# Fitting a nanobody to a helical face of prebacteriocin

How does a binder cover an oily patch that has charges at its edges? Burying aromatic rings pays, but taking water from a charged group costs energy unless a partner replaces it. This site on prebacteriocin, from Lacticaseibacillus paracasei, poses that problem with phenylalanines and a tyrosine set among aspartate and arginine side chains.

The target sequence is: MGGKETRLFQAIDGAYNDAAVQSDDEIKRFLFESARQLARGDRFSYVAARLDGFITSYSQVHHFQYPSALEPVYKLVAGASMRARGGGGLSVWL

The starting nanobody is: QVQLQESGGGLVQAGGSLRLSCAASGRTSIFASVGWFRQAPGKEREFVATIRWSDGGTYYTDSVKGRFTISRDNAKNTVYLQMNSLKPDDTAVYYCAALILKGVDVTREEYYVYWGQGTQVTVSS

Backbone model:
């Protein structure tokens, strides 16, 4: 696991142990799966894109809010789902 | 890459002892706990014992308390299960497993990400 994967794993572990996250099965399940993917050697860009998409969707469904414990995770992955989809076209919009 | 390899299984008389070993290789710094599960013929795999990586705290299923001891040797990245006063009911394949997230129920096998191949323990009457 490289440096950026290690930082993301550490952020996920920290978020997973937060009380607000522990009370939300949807967030718990997604964070656990993301940590497992990193531990098994999946690419950072793939895991980051999935996490970015999850946090964005969760936020939209929950009145643009999510547990603040997810912020270190989001800082590491923000924009990854858009970059994974489009490449050159996305750079024009960002 | 993480690998777990069990050893130390075998045939033993009731009342006897065995020590199982689980050698871990690769990036063990991400472990939150390492534990043992067992599966008897025709039964579901069940939790036996676990040791927390951060402080060495241990937890056991009720049926093995006082008879089994889990421990680790950090220098060798090895976890041990000392099994004393063995009974025929302890006959099973014993699996070593590791989980990587804190705050999960350590008795549930679905939270364990890395698994060994298993070692057979047979306790004869």
């Amino acid at each position: 696991m490289g440096g950026k994967e290690t930082r993301l794993f550490q952020a996920i572990d920290g978020a997973y142990n937060d009380a607000a996250v522990q009370s939300d099965d949807e967030i718990k399940r997604f964070l656990f799966e993301s940590a497992r993917q990193l531990a098994r050697g999946d690419r950072f860009s793939y895991v980051a894109a999935r996490l970015d998409g999850f946090i964005t969707s969760y936020s939209q469904v929950h009145h643009f809010q999510y547990p603040s414990a997810l912020e270190p995770v989001y800082k590491l992955v923000a924009g990854a789902s858009m970059r994974a989809r489009g490449g050159g076209g996305l750079s024009v919009w960002l | 890459q993480v690998q777990l390899q069990e050893s130390g299984g075998g045939l033993v008389q009731a009342g006897g002892s065995l020590r199982l070993s689980c050698a871990a290789s690769g990036r063990t710094s991400i472990f939150a706990s390492v534990g043992w599960f067992r599966q008897a013929p025709g039964k579901e795999r069940e939790f036996v014992a676990t040791i927390r990586w951060s402080d060495g705290g241990t937890y056991y299923t009720d049926s093995v308390k006082g008879r089994f001891t889990i421990s680790r040797d950090n220098a060798k990245n090895t976890v041990y299960l000392q099994m004393n006063s063995l009974k025929p009911d302890d006959t099973a394949v014993y699996y070593c497993a590791a989980l990587i997230l804190k705050g999960v129920d350590v008795t549930r096998e679905e939270y364990y990400v890395y698994w060994g191949q298993g070692t057979q323990v047979t306790v004869s009457s």

All structures and effects described here are computed, not measured. Residues are numbered sequentially along each chain, not by an antibody scheme.

At the start, the binder's CDR3 loop makes most of the contacts, lying against target Phe9, Asp13, Tyr16, Phe32, Ala35, Arg36 and Ala39, while CDR1 reaches Met1 and Phe9. Each variant is made from the current lead, the best design so far, and compared with it.

## 1. Does F31L/G103A favour binding or disfavour it?

Favours it, by prediction, and this variant becomes the current lead. Binder Gly103 in CDR3 only grazes target Tyr16, Asn17 and Gln22. Alanine rests against the first two and forms a backbone hydrogen bond to Gln22, while binder Arg27 gains one to the target's Met1 backbone. Position 31 in CDR1 has no lasting target contact either way. The added methyl group plausibly fills a small gap, but the two replacements cannot be credited separately.

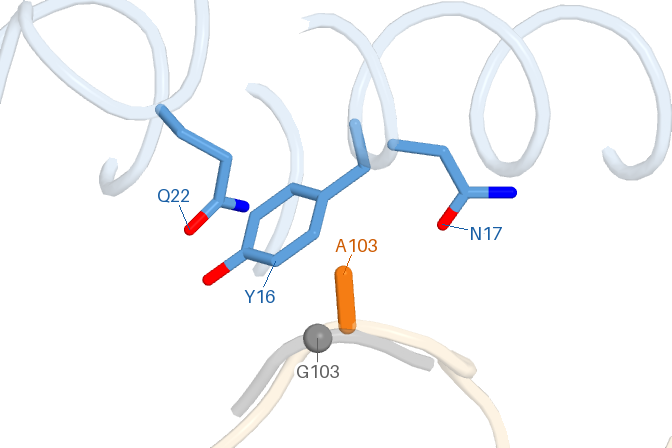
G103A beside target Tyr16, Asn17 and Gln22, with the old side chain grey, the new one orange and target residues blue. Only one of the repeated predictions is pictured each time, with dashes for its possible hydrogen bonds; the discussion ignores those that don't recur across predictions.

## 2. Is Y111M worth making in the binder?

Not for binding; no change is expected, and the current lead stays. Tyr111 in CDR3 leans on target Phe32, and methionine does the same, suggesting that this contact needs no aromatic ring from the binder.

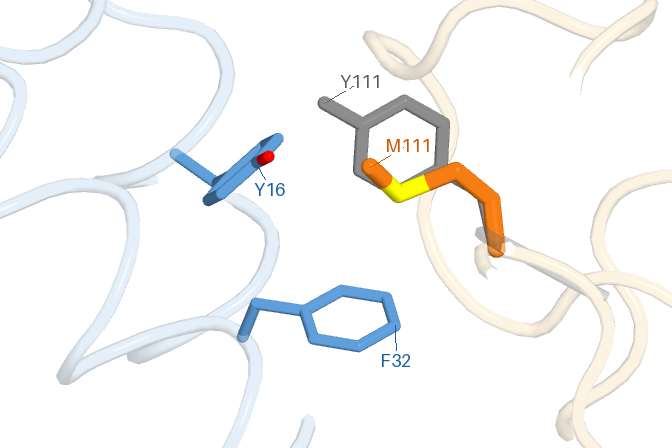
Y111M with target Tyr16 and Phe32.

## 3. Is L101I/Y114D an improvement over the current lead?

No, it is predicted to be a large step backward. In the lead's CDR3, Leu101 nestles among target Asp13, Tyr16, Phe32 and Ala35, and Tyr114 touches target Ala39 and hydrogen-bonds to its backbone. The variant has no reliably modelled binding position. Isoleucine branches closer to the backbone than leucine, and aspartate puts a charge where a ring was; either could be responsible.

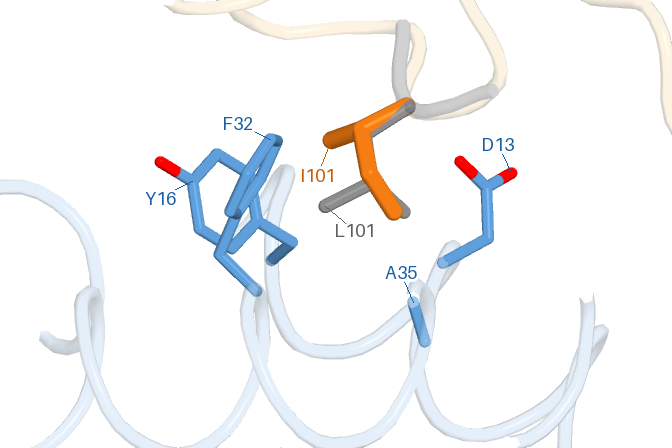
L101I with target Asp13, Tyr16, Phe32 and Ala35.

## 4. Does Y114F help binding or hinder it?

It helps greatly, in the prediction, and is carried forward. Binder Phe114 still lies against target Ala39 but lacks the hydroxyl that can bond to its backbone. Binder Arg27 also loses its hydrogen bond to target Met1. Lost bonds do not explain a gain, though a purely nonpolar ring may settle here more easily, with no hydroxyl to strip of water.

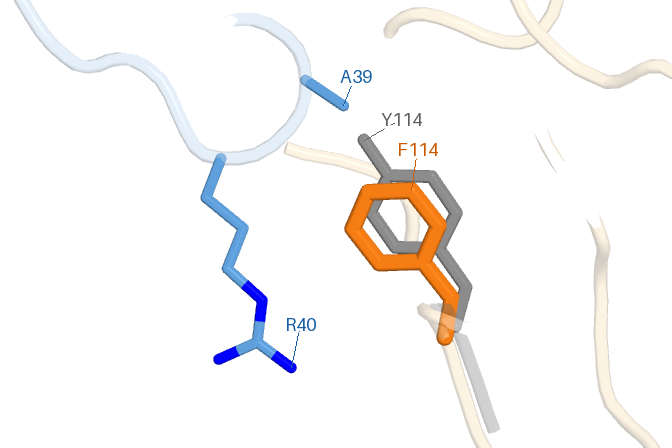
Y114F with target Ala39 and Arg40.

## 5. Would L101E/Y111H be worth trying?

Probably not; binding is predicted to fall sharply, so the lead is unchanged. Binder Leu101 and Tyr111 both contact target Phe32, and with both replaced the model cannot place the nanobody with confidence. Glutamate would bring a negative charge into a largely nonpolar pocket beside target Asp13. That is a likely cause, although histidine may contribute.

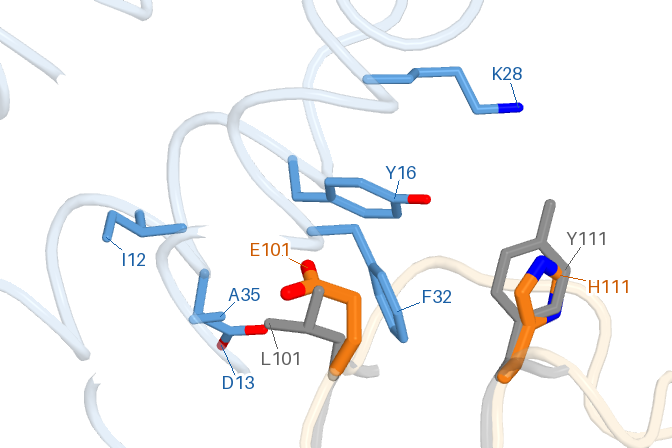
L101E/Y111H laid onto the lead's pose, with target Ile12, Asp13, Tyr16, Lys28, Phe32 and Ala35.

## 6. Does R27M improve on the current lead?

No, it is predicted to be on par and is not kept. Arg27 in CDR1 touches target Met1 and, in this lead, hydrogen-bonds to the target's Ala39 backbone. Methionine keeps only the Met1 contact, so the bond and the positive charge both seem dispensable.

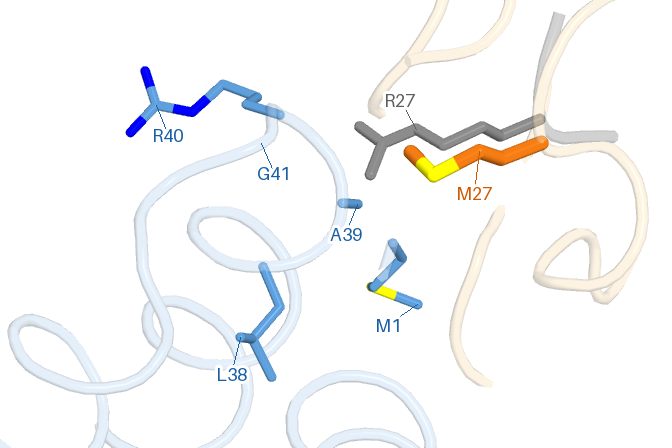
R27M with target Met1, Leu38, Ala39, Arg40 and Gly41.

## 7. Does I100T favour binding or disfavour it?

Disfavours it strongly, according to the prediction, and isoleucine stays. Ile100 in CDR3 fits against target Phe9, Ala35 and Ala39; with threonine, no dependable complex emerges. Threonine is similarly branched but smaller and polar, so it probably covers this oily patch poorly.

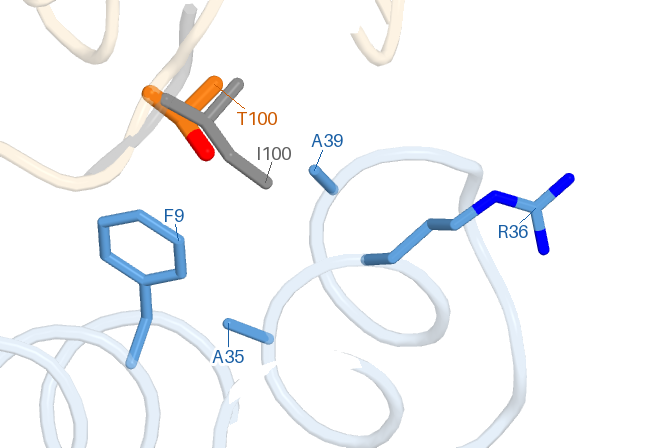
I100T with target Phe9, Ala35, Arg36 and Ala39.

## 8. What about A103V: is it worth it?

Probably not; a large fall in binding is predicted, and alanine stays. Binder Ala103 contacts target Tyr16 and Asn17 and makes a backbone hydrogen bond to Gln22, whereas valine merely brushes Tyr16 and Phe32. Its neighbours suffer too: binder Lys102 loses its salt bridge to target Asp13, and binder Val104 comes off Tyr16. The branched side chain seems too bulky, displacing this stretch of the loop.

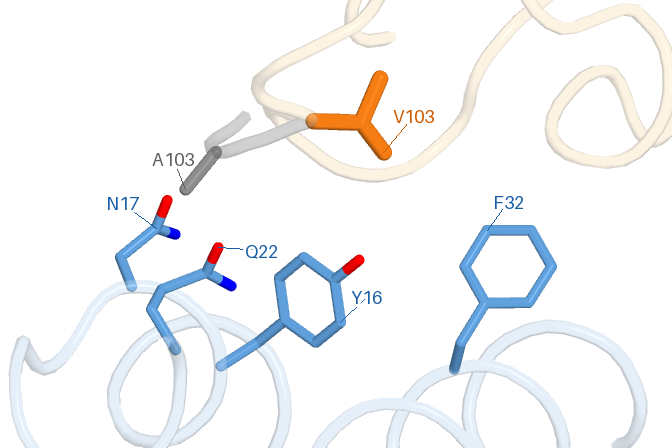
A103V with target Tyr16, Asn17, Gln22 and Phe32.

## 9. Is I100Y/A103V an improvement over the current lead?

No, the prediction is a long step backward, and the lead stands. Binder Ile100 and Ala103 normally meet the target around Phe9 and Tyr16 respectively, but this variant has no trustworthy placement. Tyrosine may crowd the Phe9 patch. Since A103V alone already causes a large predicted loss, however, tyrosine's own effect is unknown.

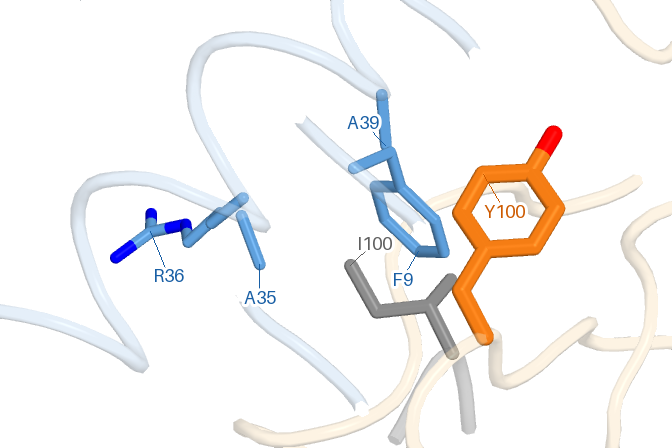
I100Y with target Phe9, Ala35, Arg36 and Ala39.

## 10. Does R27K/L101D work for binding or against it?

Heavily against it, as modelled, so neither replacement is kept. Neither binder Arg27's contacts with target Met1 and Ala39 nor Leu101's pocket contacts can be followed into the variant, whose position is uncertain. Lysine preserves the charge at 27, whereas aspartate swaps a hydrocarbon for an acid near target Asp13. Aspartate is the stronger suspect, though this pair does not isolate it.

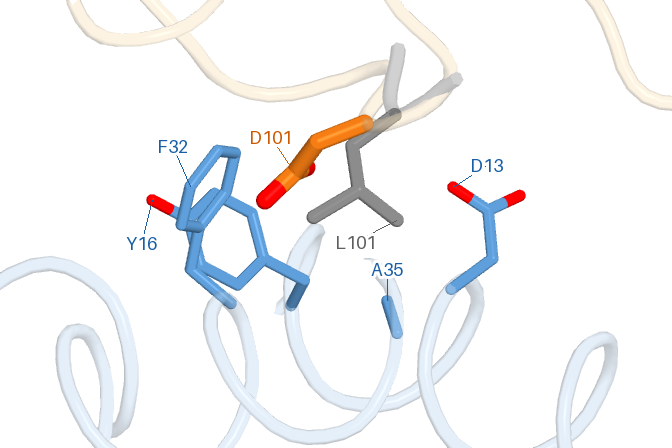
L101D laid onto the lead's pose, with target Asp13, Tyr16, Phe32 and Ala35.

## 11. Is L99T worth making?

Probably, yes. A gain in binding is predicted, and this variant becomes the current lead. Neither leucine nor threonine at this CDR3 position holds a contact with the target, so contacts do not explain the gain. An indirect effect on the loop that presents binder Ile100 and Leu101 is possible.

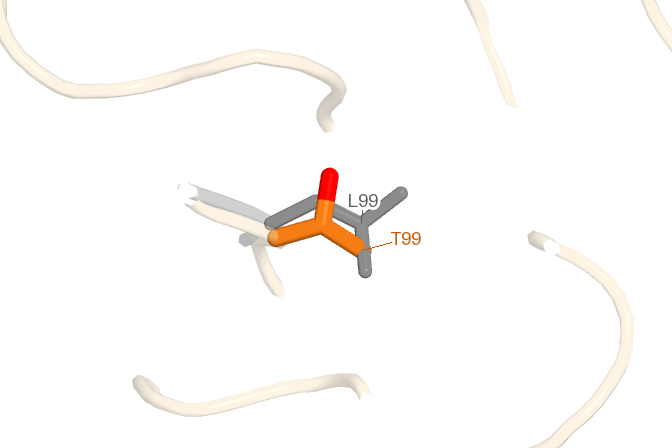
L99T, with no target residue close enough to be drawn.

## 12. Does L101Y improve on the current lead?

No, it is a major step backward in predicted binding, and leucine stays. Binder Leu101 sits among target Asp13, Tyr16, Phe32 and Ala35, while the tyrosine variant yields no convincing complex. This replacement is made alone, so the loss belongs to position 101. The pocket appears to need leucine's size and shape, and a rigid ring may simply not fit.

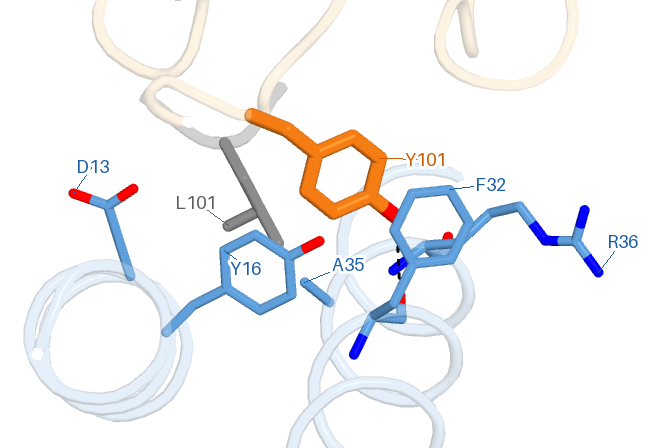
L101Y with target Asp13, Tyr16, Phe32, Ala35 and Arg36.

## 13. Does R27Y/K102R favour binding or disfavour it?

Neither, the prediction suggests, and the lead stays. Binder Tyr27 still touches target Met1 but trades arginine's hydrogen bond to that residue's backbone for one to target Thr6. In CDR3, Arg102 preserves lysine's salt bridge and backbone hydrogen bond to target Asp13 and adds close packing there. Binder Val113 also reaches target Arg40. Either positive side chain seems able to partner Asp13.

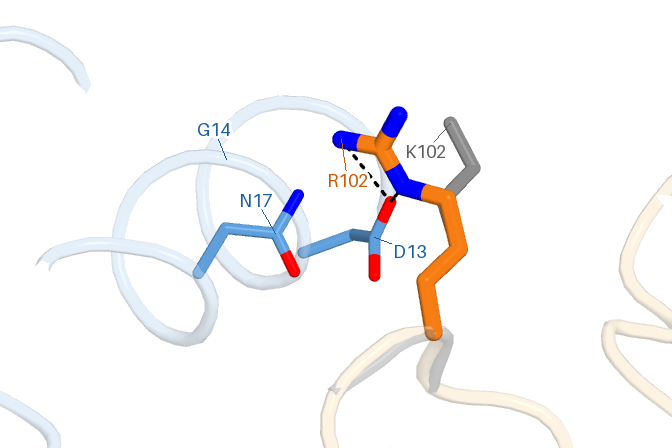
K102R with target Asp13, Gly14 and Asn17.

## 14. Is R27K worthwhile on its own?

Not for binding; no change is expected, so arginine stays. Binder Lys27 keeps the contact with target Met1 without the hydrogen bond to its backbone. Although the lead now includes L99T, this strengthens the inference that aspartate causes the predicted loss in R27K/L101D.

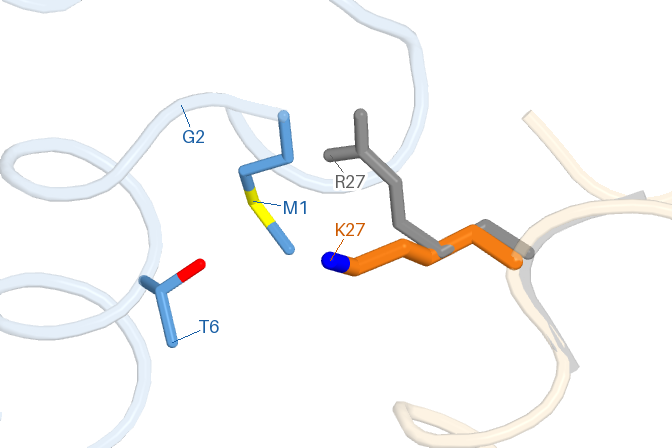
R27K with target Met1, Gly2 and Thr6.

## 15. Is R27L/A103S an improvement over the current lead?

No, it is on par by prediction and is not adopted. Binder Leu27 touches target Met1 without arginine's hydrogen bond. Binder Ser103 keeps alanine's contacts with target Tyr16 and Asn17 and adds a hydrogen bond to Asn17, while binder Val113 gains contact with target Arg40. Serine appears to fit where valine does not, pointing to a size limit at 103.

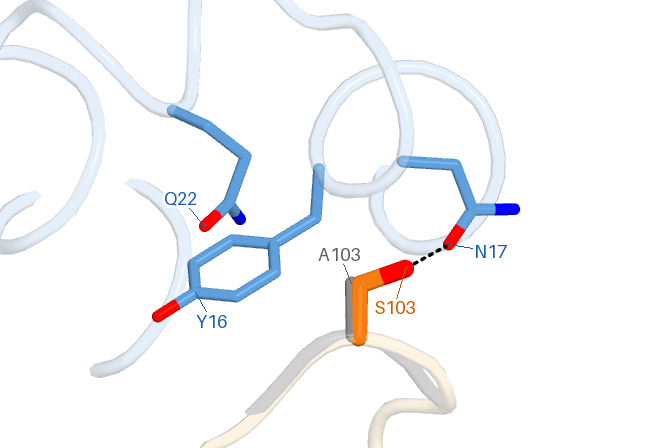
A103S with target Tyr16, Asn17 and Gln22.

## 16. Does Y111E help binding or hinder it?

Neither, it seems; predicted binding is level and tyrosine stays. Binder Tyr111 rests on target Phe32, while glutamate only skims Tyr16 and Phe32. The contact therefore looks peripheral, perhaps leaving the charge exposed to water. Such tolerance also points to position 101 as the likelier problem in L101E/Y111H.

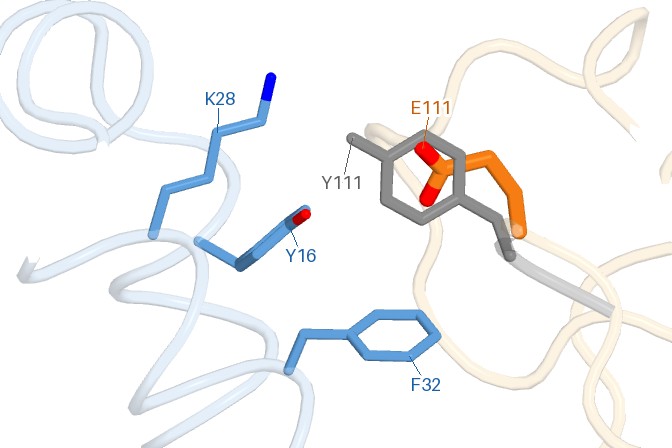
Y111E with target Tyr16, Lys28 and Phe32.

## 17. Is R27L worth making by itself?

Not for binding; the prediction is unchanged, and so is the lead. Binder Leu27 retains the contact with target Met1 and gives up the hydrogen bond, while binder Gln1 picks up contact with target Arg40. Position 27 again seems indifferent to side-chain chemistry.

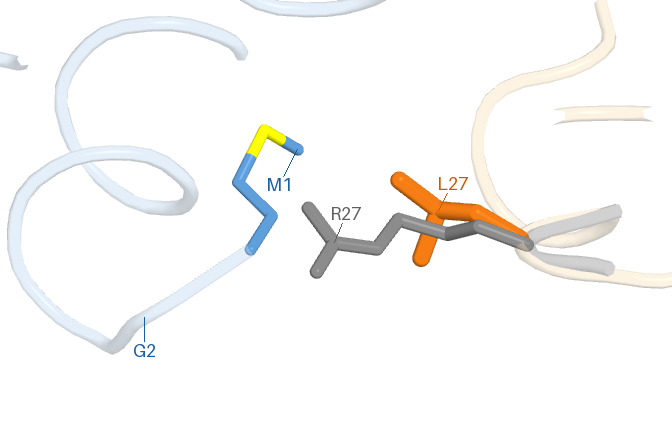
R27L with target Met1 and Gly2.

## What does this target want from a binder?

The best design carries F31L/L99T/G103A/Y114F. Its interface is modelled with confidence, and its predicted binding is far better than that of the starting nanobody.

Its sequence is: QVQLQESGGGLVQAGGSLRLSCAASGRTSILASVGWFRQAPGKEREFVATIRWSDGGTYYTDSVKGRFTISRDNAKNTVYLQMNSLKPDDTAVYYCAATILKAVDVTREEYYVFWGQGTQVTVSS

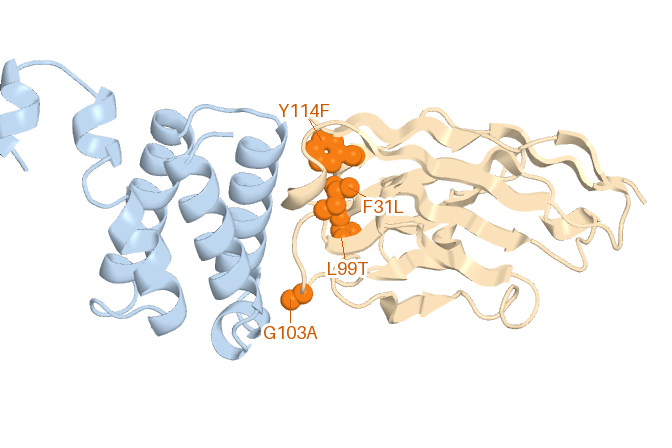
The final complex, with the target pale blue, the binder pale orange and side chains that differ from the start as orange spheres.

The predictions favour a closely fitted nonpolar core in CDR3: Ile100 against target Phe9, Ala35 and Ala39, and Leu101 among target Asp13, Tyr16, Phe32 and Ala35. Next to it, the favoured designs keep a positive side chain at binder 102 for target Asp13, and a small one at 103, alanine or serine, against target Tyr16 and Asn17. Phenylalanine is strongly preferred to tyrosine at binder 114, over target Ala39, and threonine to leucine at 99, for reasons the contacts leave open.

Binder positions 27 and 111 accept varied chemistry, and extra hydrogen bonds are no guarantee of a predicted gain. The predictions argue against threonine at 100, tyrosine at 101 and valine at 103. Acids at 101 also look unfavourable, though they appear only alongside other replacements.